User: The target is a bacterial DUF5615 domain-containing protein.

Target sequence: MKLLLDENLSRRIIPQILDAYPDSSQIALLGMDSANDRQVWAYAQQNGYMLVTQDSDFNEMSVLYGHPPKVIWLKCGNQPKQMMRAIPP

Starting binder: ERELRREIQEIVANRKNMSKREALNNIIYLLSEAKKYGFAQRVIKVTEKLKKPYAKLLGSKGPDAKEDHQEGLLAVAILMLAYLAERQ

This is the structural model for those sequences.
């Protein structure tokens, strides 16, 4: 099984997991950072990826279309860490 | 199994507020849970490999990259969530 990480997830994660999930990649590493959700979905389906995402959109597509691809929806804080202590000045 | 998934998600959600020590403690916890739940050795071995760099970082002084331990913890979470999803 191989994983395709959503563009919002750091591609530096890929080398850390390759021994467990060979051939895993990330949308930007595949040059698909301009692809829409349907293109990413179809690519994952055709190439045997499991999608890893922080957005509910791919999880919703999984409900509508079934698997493959299976979707791992991460409940991260939906930001690249900008939602910290937003204390007013 | 469902409880473990929930615990992993909570750890992921809180990772940005974790110190290096807290992140290491969570990696150690998740490794123990993976062994208890009988995860495949490929996941166990990678998780152990990810634990070692963060143990070194606890002794570090100076401006360490805080993002490295958060990414390692996220990597462990992804490894385990993917394994659980693969088995659904």
């Amino acid at each position: 099984m191989k994983l395709l990480l959503d563009e919002n997830l750091s591609r530096r994660i890929i080398p850390q997991i390759l021994d467990a999930y060979p051939d895993s990649s990330q949308i930007a590493l595949l040059g698909m950072d301009s692809a829409n959700d349907r293109q990413v979905w179809a690519y994952a389906q055709q190439n045997g990826y499991m999608l890893v995402t922080q957005d509910s959109d791919f999880n919703e597509m999984s409900v509508l279309y079934g698997h493959p691809p299976k979707v791992i929806w991460l409940k991260c804080g939906n930001q690249p860490k900008q939602m910290m202590r937003a204390i007013p000045p | 199994e469902r409880e473990l998934r929930r615990e992993i998600q909570e750890i992921v959600a809180n990772r940005k507020n974790m110190s290096k020590r807290e992140a290491l403690n969570n990696i150690i916890y998740l490794l123990s849970e993976a062994k208890k739940y009988g995860f495949a050795q490929r996941v166990i071995k990678v998780t152990e490999k990810l634990k070692k760099p963060y143990a070194k970082l606890l002794g570090s002084k100076g401006p360490d990259a805080k993002e490295d331990h958060q990414e390692g913890l996220l990597a462990v979470a992804i490894l385990m969530l993917a394994y659980l999803a693969e088995r659904q």

All structures, and all verdicts on whether binding rises, falls or holds, are computed rather than measured.

With the starting binder as the parent, would the replacements V12→R and R42→M strengthen its grip on the target?

Reply: No, the predicted grip is far weaker. In the parent, R42 on helix 3 rests against target A20 and hydrogen-bonds to its backbone, while V12 on helix 1 grazes target C76. Neither new residue keeps a steady contact. The binder shifts, and its V46 leaves target D19 and A20. Methionine cannot donate arginine's hydrogen bond, which may matter, but either replacement could be responsible.

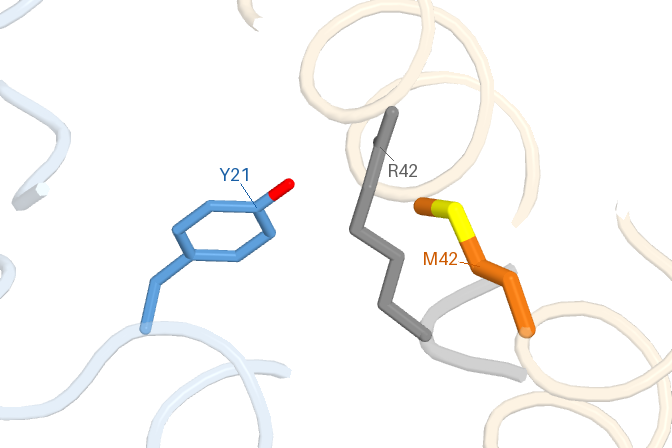
R42→M near target Y21, with the parent laid onto the new pose, the old side chain gray, the new one orange and target residues blue. Each close-up shows one of several predicted models, with close polar atoms joined by dashes; only those that persist from model to model count as bonds in the text.

User: Estimate whether A75→R with A85→H improves, impairs or maintains binding.

Reply: It likely impairs binding severely. Both alanines lie on helix 4, A75 against target Q16 and A85 against target M50, with a backbone hydrogen bond to target K70. The mutant cannot be placed reliably on the target. Crowding by the larger side chains is plausible, though its location is unknown.

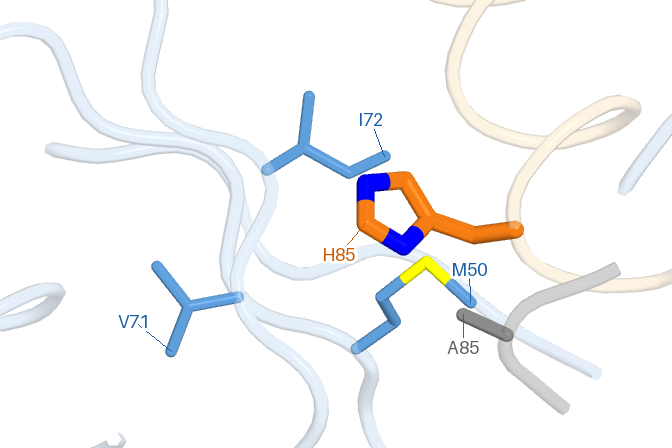
A85→H with target M50, V71 and I72.

User: If K49→R and A82→E were the only differences from the parent, would binding remain the same?

Reply: No, it is predicted to fall sharply. The parent's K49 forms a salt bridge with target D19, and its A82 nestles against target L3 and Y21. The mutant's placement is uncertain. Arginine preserves the positive charge, so the likelier culprit is glutamate, bringing bulk and charge into a hydrophobic spot.

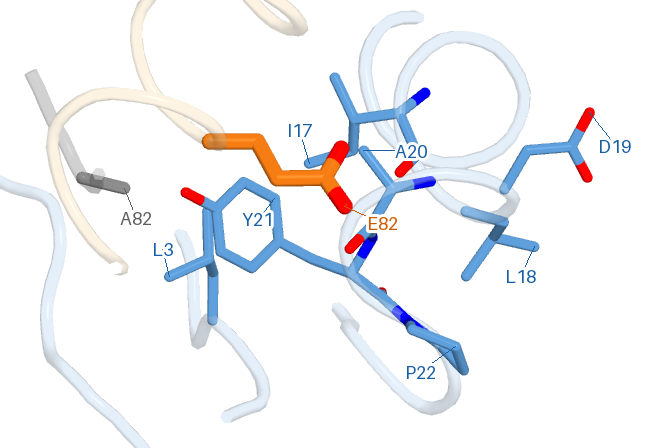
A82→E laid onto the parent's pose, with target L3, I17, A20 and Y21.

User: Does the mutant with A13→E and R42→K bind more tightly or more loosely than the parent?

Reply: Neither; it is predicted to bind about as well. K42 retains both the packing and the hydrogen bond at target A20, suggesting that another long, positive donor can stand in for arginine. On helix 1, E13 leans on target K75, which alanine only brushed, while binder Q9 loses its bond to that residue's backbone.

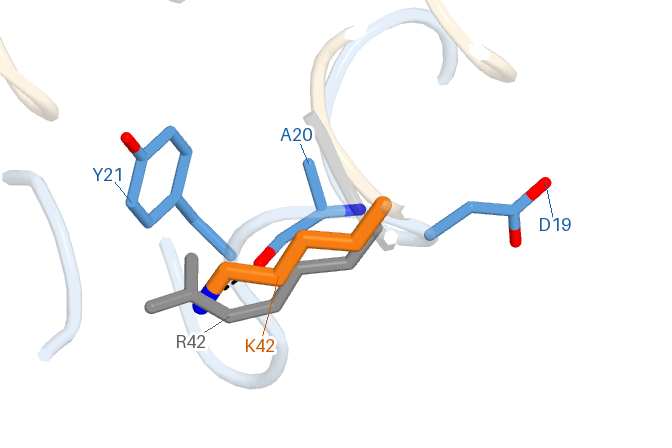
R42→K with target D19, A20 and Y21.

User: Would R42→M with L50→S strengthen the grip?

Reply: No, the modelled grip weakens. R42's hold on target A20 and L50's contact with target Q16 both vanish, with nothing steady in their place. The binder shifts, its Q9 moving from the backbone of target W73 and K75 to that of Q16. These helix 3 contacts may together help set its orientation.

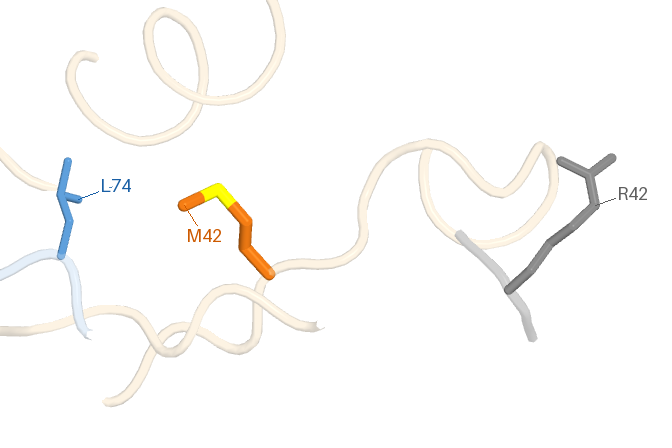
R42→M with target L74, the parent laid onto the new pose.

User: Does R42→L with L74→V improve, impair or maintain binding?

Reply: It likely impairs binding. On helix 4, V74 still meets target I13 as leucine did. L42, however, lets go of target A20, binder V46 leaves target D19 and A20, and binder K49 loses its salt bridge. These helix 3 losses point toward position 42, although the smaller valine may contribute.

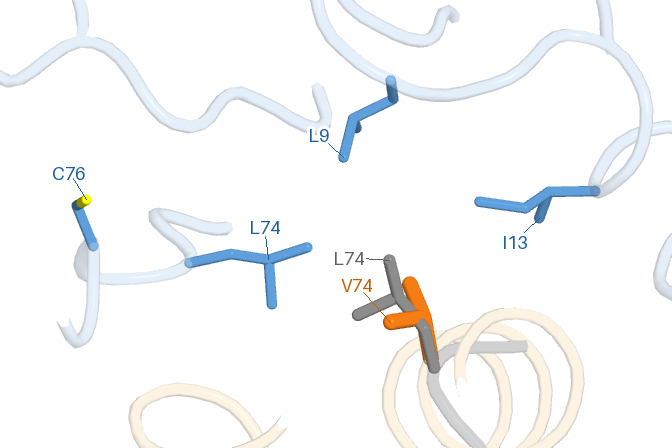
Binder L74→V with target L9, I13, L74 and C76.

User: With only I78→Q and L81→E changed, would binding stay the same?

Reply: No, a large decrease is predicted. In the middle of helix 4, I78 sits among target I13, V52 and L74, and L81 lies against target I72. No dependable arrangement emerges for the mutant. Polar groups probably suit this greasy surface poorly, since burying them costs their interactions with water.

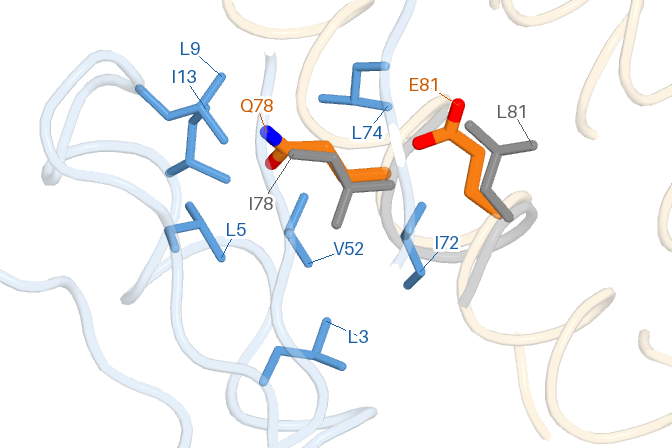
I78→Q and L81→E laid onto the parent's pose, with target I13, V52, I72 and L74.

User: Is binding tighter or looser with E71→H and A85→Y?

Reply: Neither; computed binding is about level. On helix 4, H71 gives up glutamate's salt bridge to target R12, but keeps the hydrogen bond to S10 and lies against S10, R12 and I13. Y85 keeps alanine's contacts and adds target V71 and I72. Position 85 evidently has room for a ring, which shifts suspicion for the earlier A75→R, A85→H result toward the arginine.

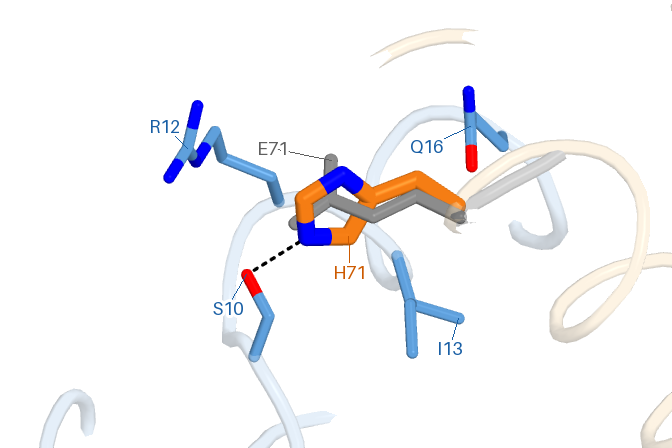
E71→H with target S10, R12, I13 and Q16.

User: Would A85→E with Q88→E give a stronger grip?

Reply: No, predicted binding stays roughly where it was. E85 preserves the contact with target M50 and the backbone hydrogen bond to target K70, and now also rests against that lysine. Binder residue 88, in the terminal loop, only skims K70 before and after. Neither glutamate forms a salt bridge with it.

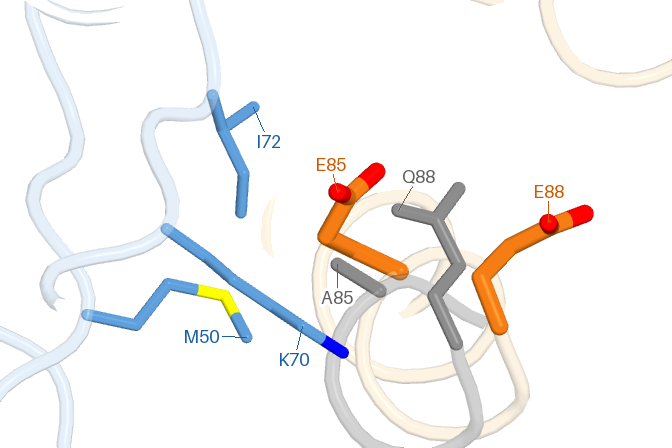
A85→E and Q88→E with target M50, K70 and I72.

User: Estimate the effect of Q9→D with E86→F.

Reply: The pair likely maintains binding. On helix 1, D9 trades glutamine's hydrogen bonds to the backbone of target W73 and K75 for a salt bridge with K75. F86, late in helix 4, keeps target M1 and adds M50. Both sites may be tolerant, or their effects may cancel.

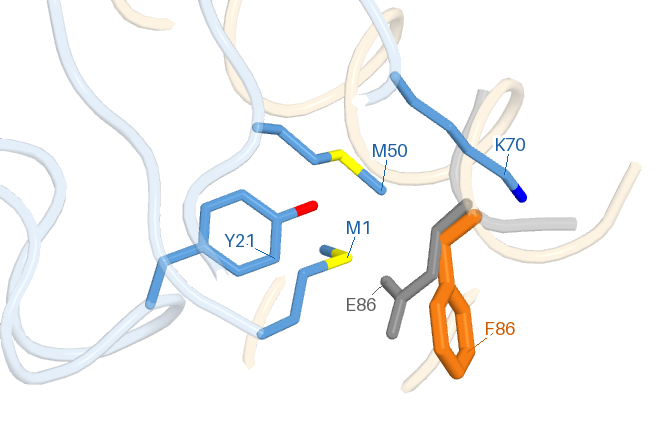
E86→F with target M1, Y21, M50 and K70.

User: If Q9→M and E71→N were the only differences, would binding be unchanged?

Reply: Yes, it is expected to stay about the same. M9 lies against target L74 in place of glutamine's hydrogen bonds. The shorter N71 loses the bond to target S10 and the salt bridge to target R12, leaving only glancing contacts. These polar interactions seem dispensable, perhaps because water competes for them.

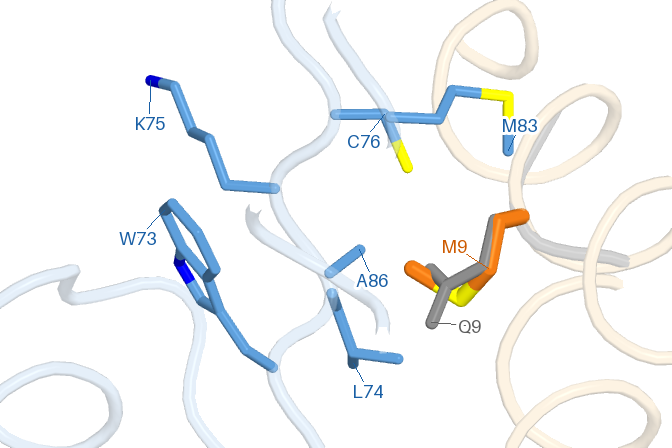
Q9→M with target W73, L74 and K75, the parent laid onto the new pose.

User: Does K49→N with E71→Y bind more tightly or more loosely than the parent?

Reply: Neither; predicted affinity is similar. N49 no longer reaches target D19, and Y71 rests on target R12 without glutamate's charge pairing or its bond to S10. Both salt bridges go at little apparent cost, suggesting that neither is central to the interface.

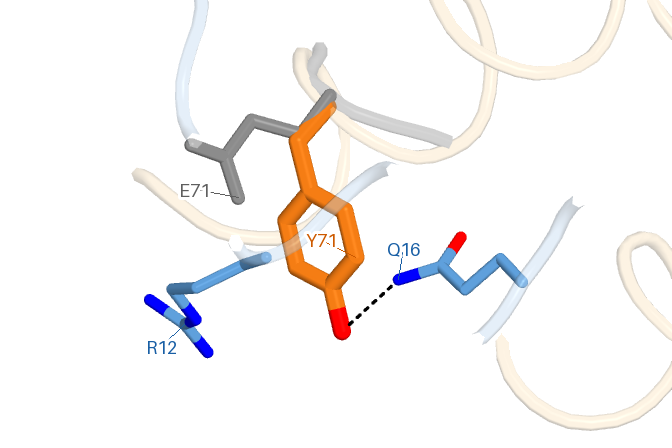
E71→Y with target R12 and Q16, the parent laid onto the new pose.

User: Would V46→T with I78→W strengthen the grip?

Reply: No, the predicted grip is much weaker. W78 keeps target V52 and L74 and reaches L9, T53 and Q54, but loses I13, as does binder L74. On helix 3, T46 touches target Q16 and A20 instead of D19 and A20. Tryptophan may be too bulky to seat helix 4 well despite its wider reach, though threonine's share cannot be separated.

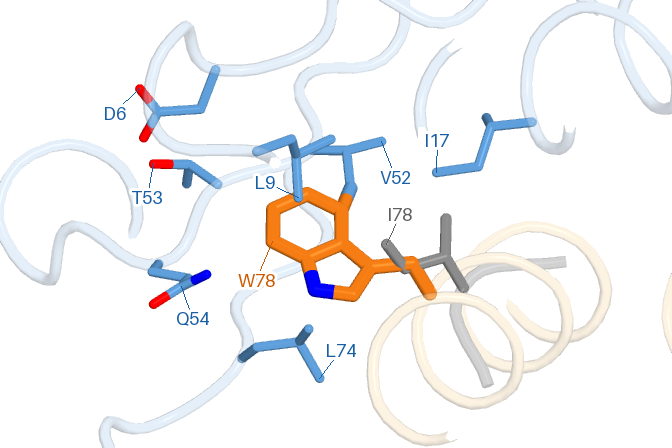
I78→W with target L9, V52, T53, Q54 and L74.

User: Does G72→H with L81→K improve, impair or maintain binding?

Reply: It likely maintains binding. Binder position 72 on helix 4 hardly meets target Q16 either way. K81 still lies along target I72 and adds a hydrogen bond to the backbone of target W73, while binder Q9 loses its own. Lysine's long hydrocarbon stem probably substitutes for leucine, leaving its tip free for polar work.

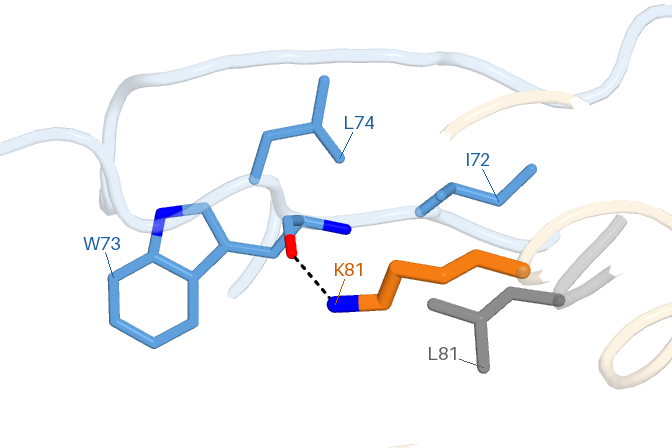
L81→K with target I72, W73 and L74.

User: If P53→K and L79→M were the only differences, would binding remain the same?

Reply: No, it is predicted to increase greatly, and this mutant becomes the parent. M79 on helix 4 keeps leucine's contacts with target I17 and Y21, including the backbone hydrogen bond to Y21. K53 on helix 3 just brushes target Q16, where proline had no lasting contact. Elsewhere, binder Y54 gains a hydrogen bond to target Q16, V43 meets target Y21 and Q88 makes a backbone hydrogen bond to target K70, while A75 eases off Q16.

Proline lacks the backbone NH that a helix needs, so removing it may let helix 3 settle. Flexible methionine may also fit better. Neither replacement can be credited alone.

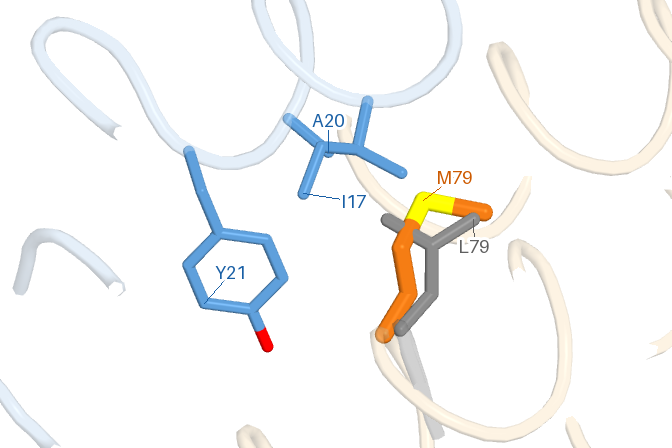
L79→M with target I17, A20 and Y21.

User: Against this parent, does R42→L with A75→I bind more tightly or more loosely?

Reply: More loosely, by prediction. I75 presses on target I13 and Q16, which alanine only grazed. L42 touches target A20 but cannot hydrogen-bond to it, and binder V46 again leaves target D19 and A20. This fits the other mutants with a nonpolar residue 42, although crowding at 75 could add to the loss.

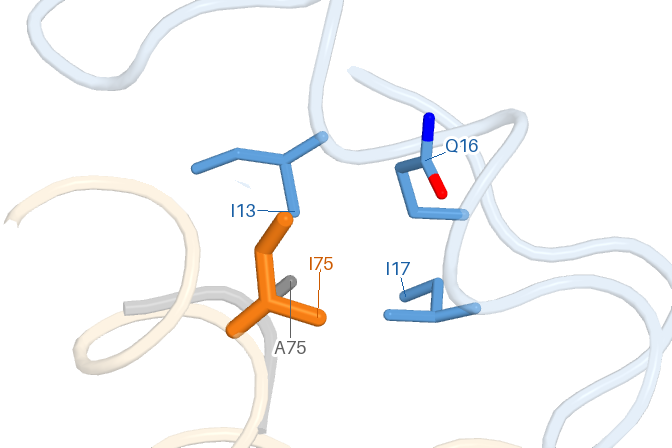
A75→I with target I13, Q16 and I17.

User: Would V46→A with A65→I strengthen the grip?

Reply: No, modelled binding stays roughly level. A46 retains only faint contact with target D19 and A20, and position 65 on helix 4 has no steady target partner either way. Binder M79 now reaches target A20 and A75 returns to target Q16, possibly making up for the lost valine packing.

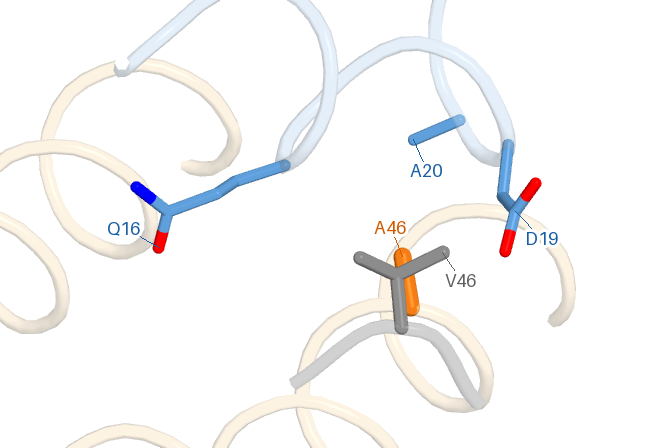
V46→A with target Q16, D19 and A20.

User: Estimate whether V46→A with E67→R improves, impairs or maintains binding.

Reply: It likely improves binding, and both replacements carry forward. A46 again withdraws from target D19 and A20, with the same gains for binder M79 and A75. R67 on helix 4 lies against target R12, whereas glutamate had no steady contact. Since V46→A with A65→I changes little, E67→R is the likelier contributor. Arginines can stack, but their like charges should repel, so the contacts do not clearly explain the gain.

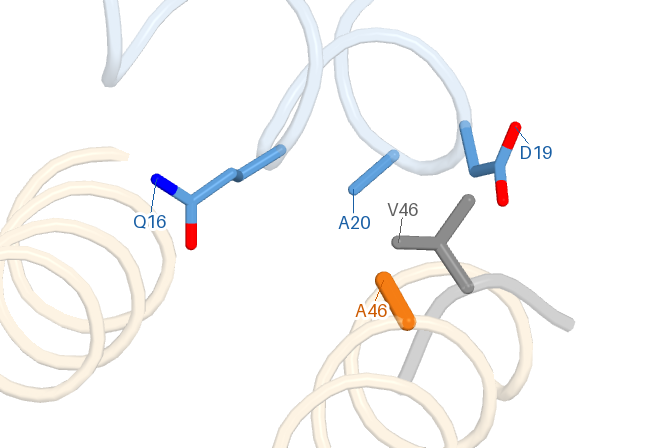
V46→A beside target Q16, D19 and A20.

User: Which design is best overall?

Reply: The one carrying V46→A, P53→K, E67→R and L79→M. It is predicted to bind far better than the start, and its interface is modelled with confidence.

Its sequence: ERELRREIQEIVANRKNMSKREALNNIIYLLSEAKKYGFAQRVIKATEKLKKKYAKLLGSKGPDAKRDHQEGLLAVAIMMLAYLAERQ

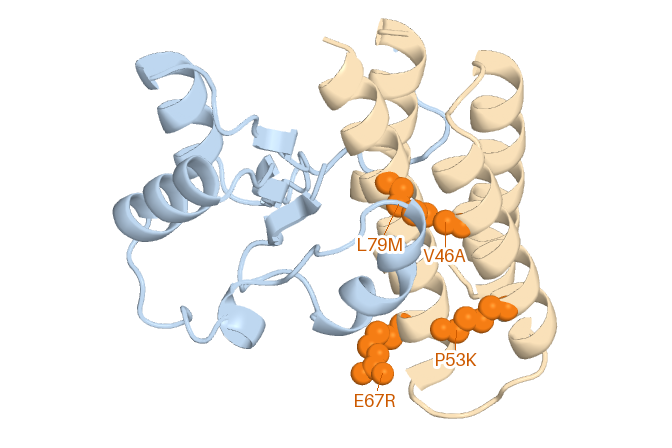
The whole final complex, with the target pale blue, the binder pale orange and side chains that differ from the start as orange spheres.

User: What does this target want from a binder?

Reply: The predictions favor a closely fitting hydrophobic face on helix 4: L74 against target I13, I78 among target I13, V52 and L74, M79 against target I17, A20 and Y21, and a small A82 against target L3 and Y21. On helix 3, they favor arginine or lysine at 42, bonding to the backbone of target A20, and lysine over proline at 53, with binder Y54 reaching target Q16. Arginine at 67 with alanine at 46 also appears helpful.

Binder positions 9, 49, 71, 85 and 86 accept varied chemistry, and 81 takes lysine as well as leucine. Because the replacements come in pairs, each single-position preference is an inference. With that caveat, the predictions favor avoiding a nonpolar residue at 42, serine at 50, bulk at 75, a polar or oversized residue at 78, and glutamate at 81 or 82.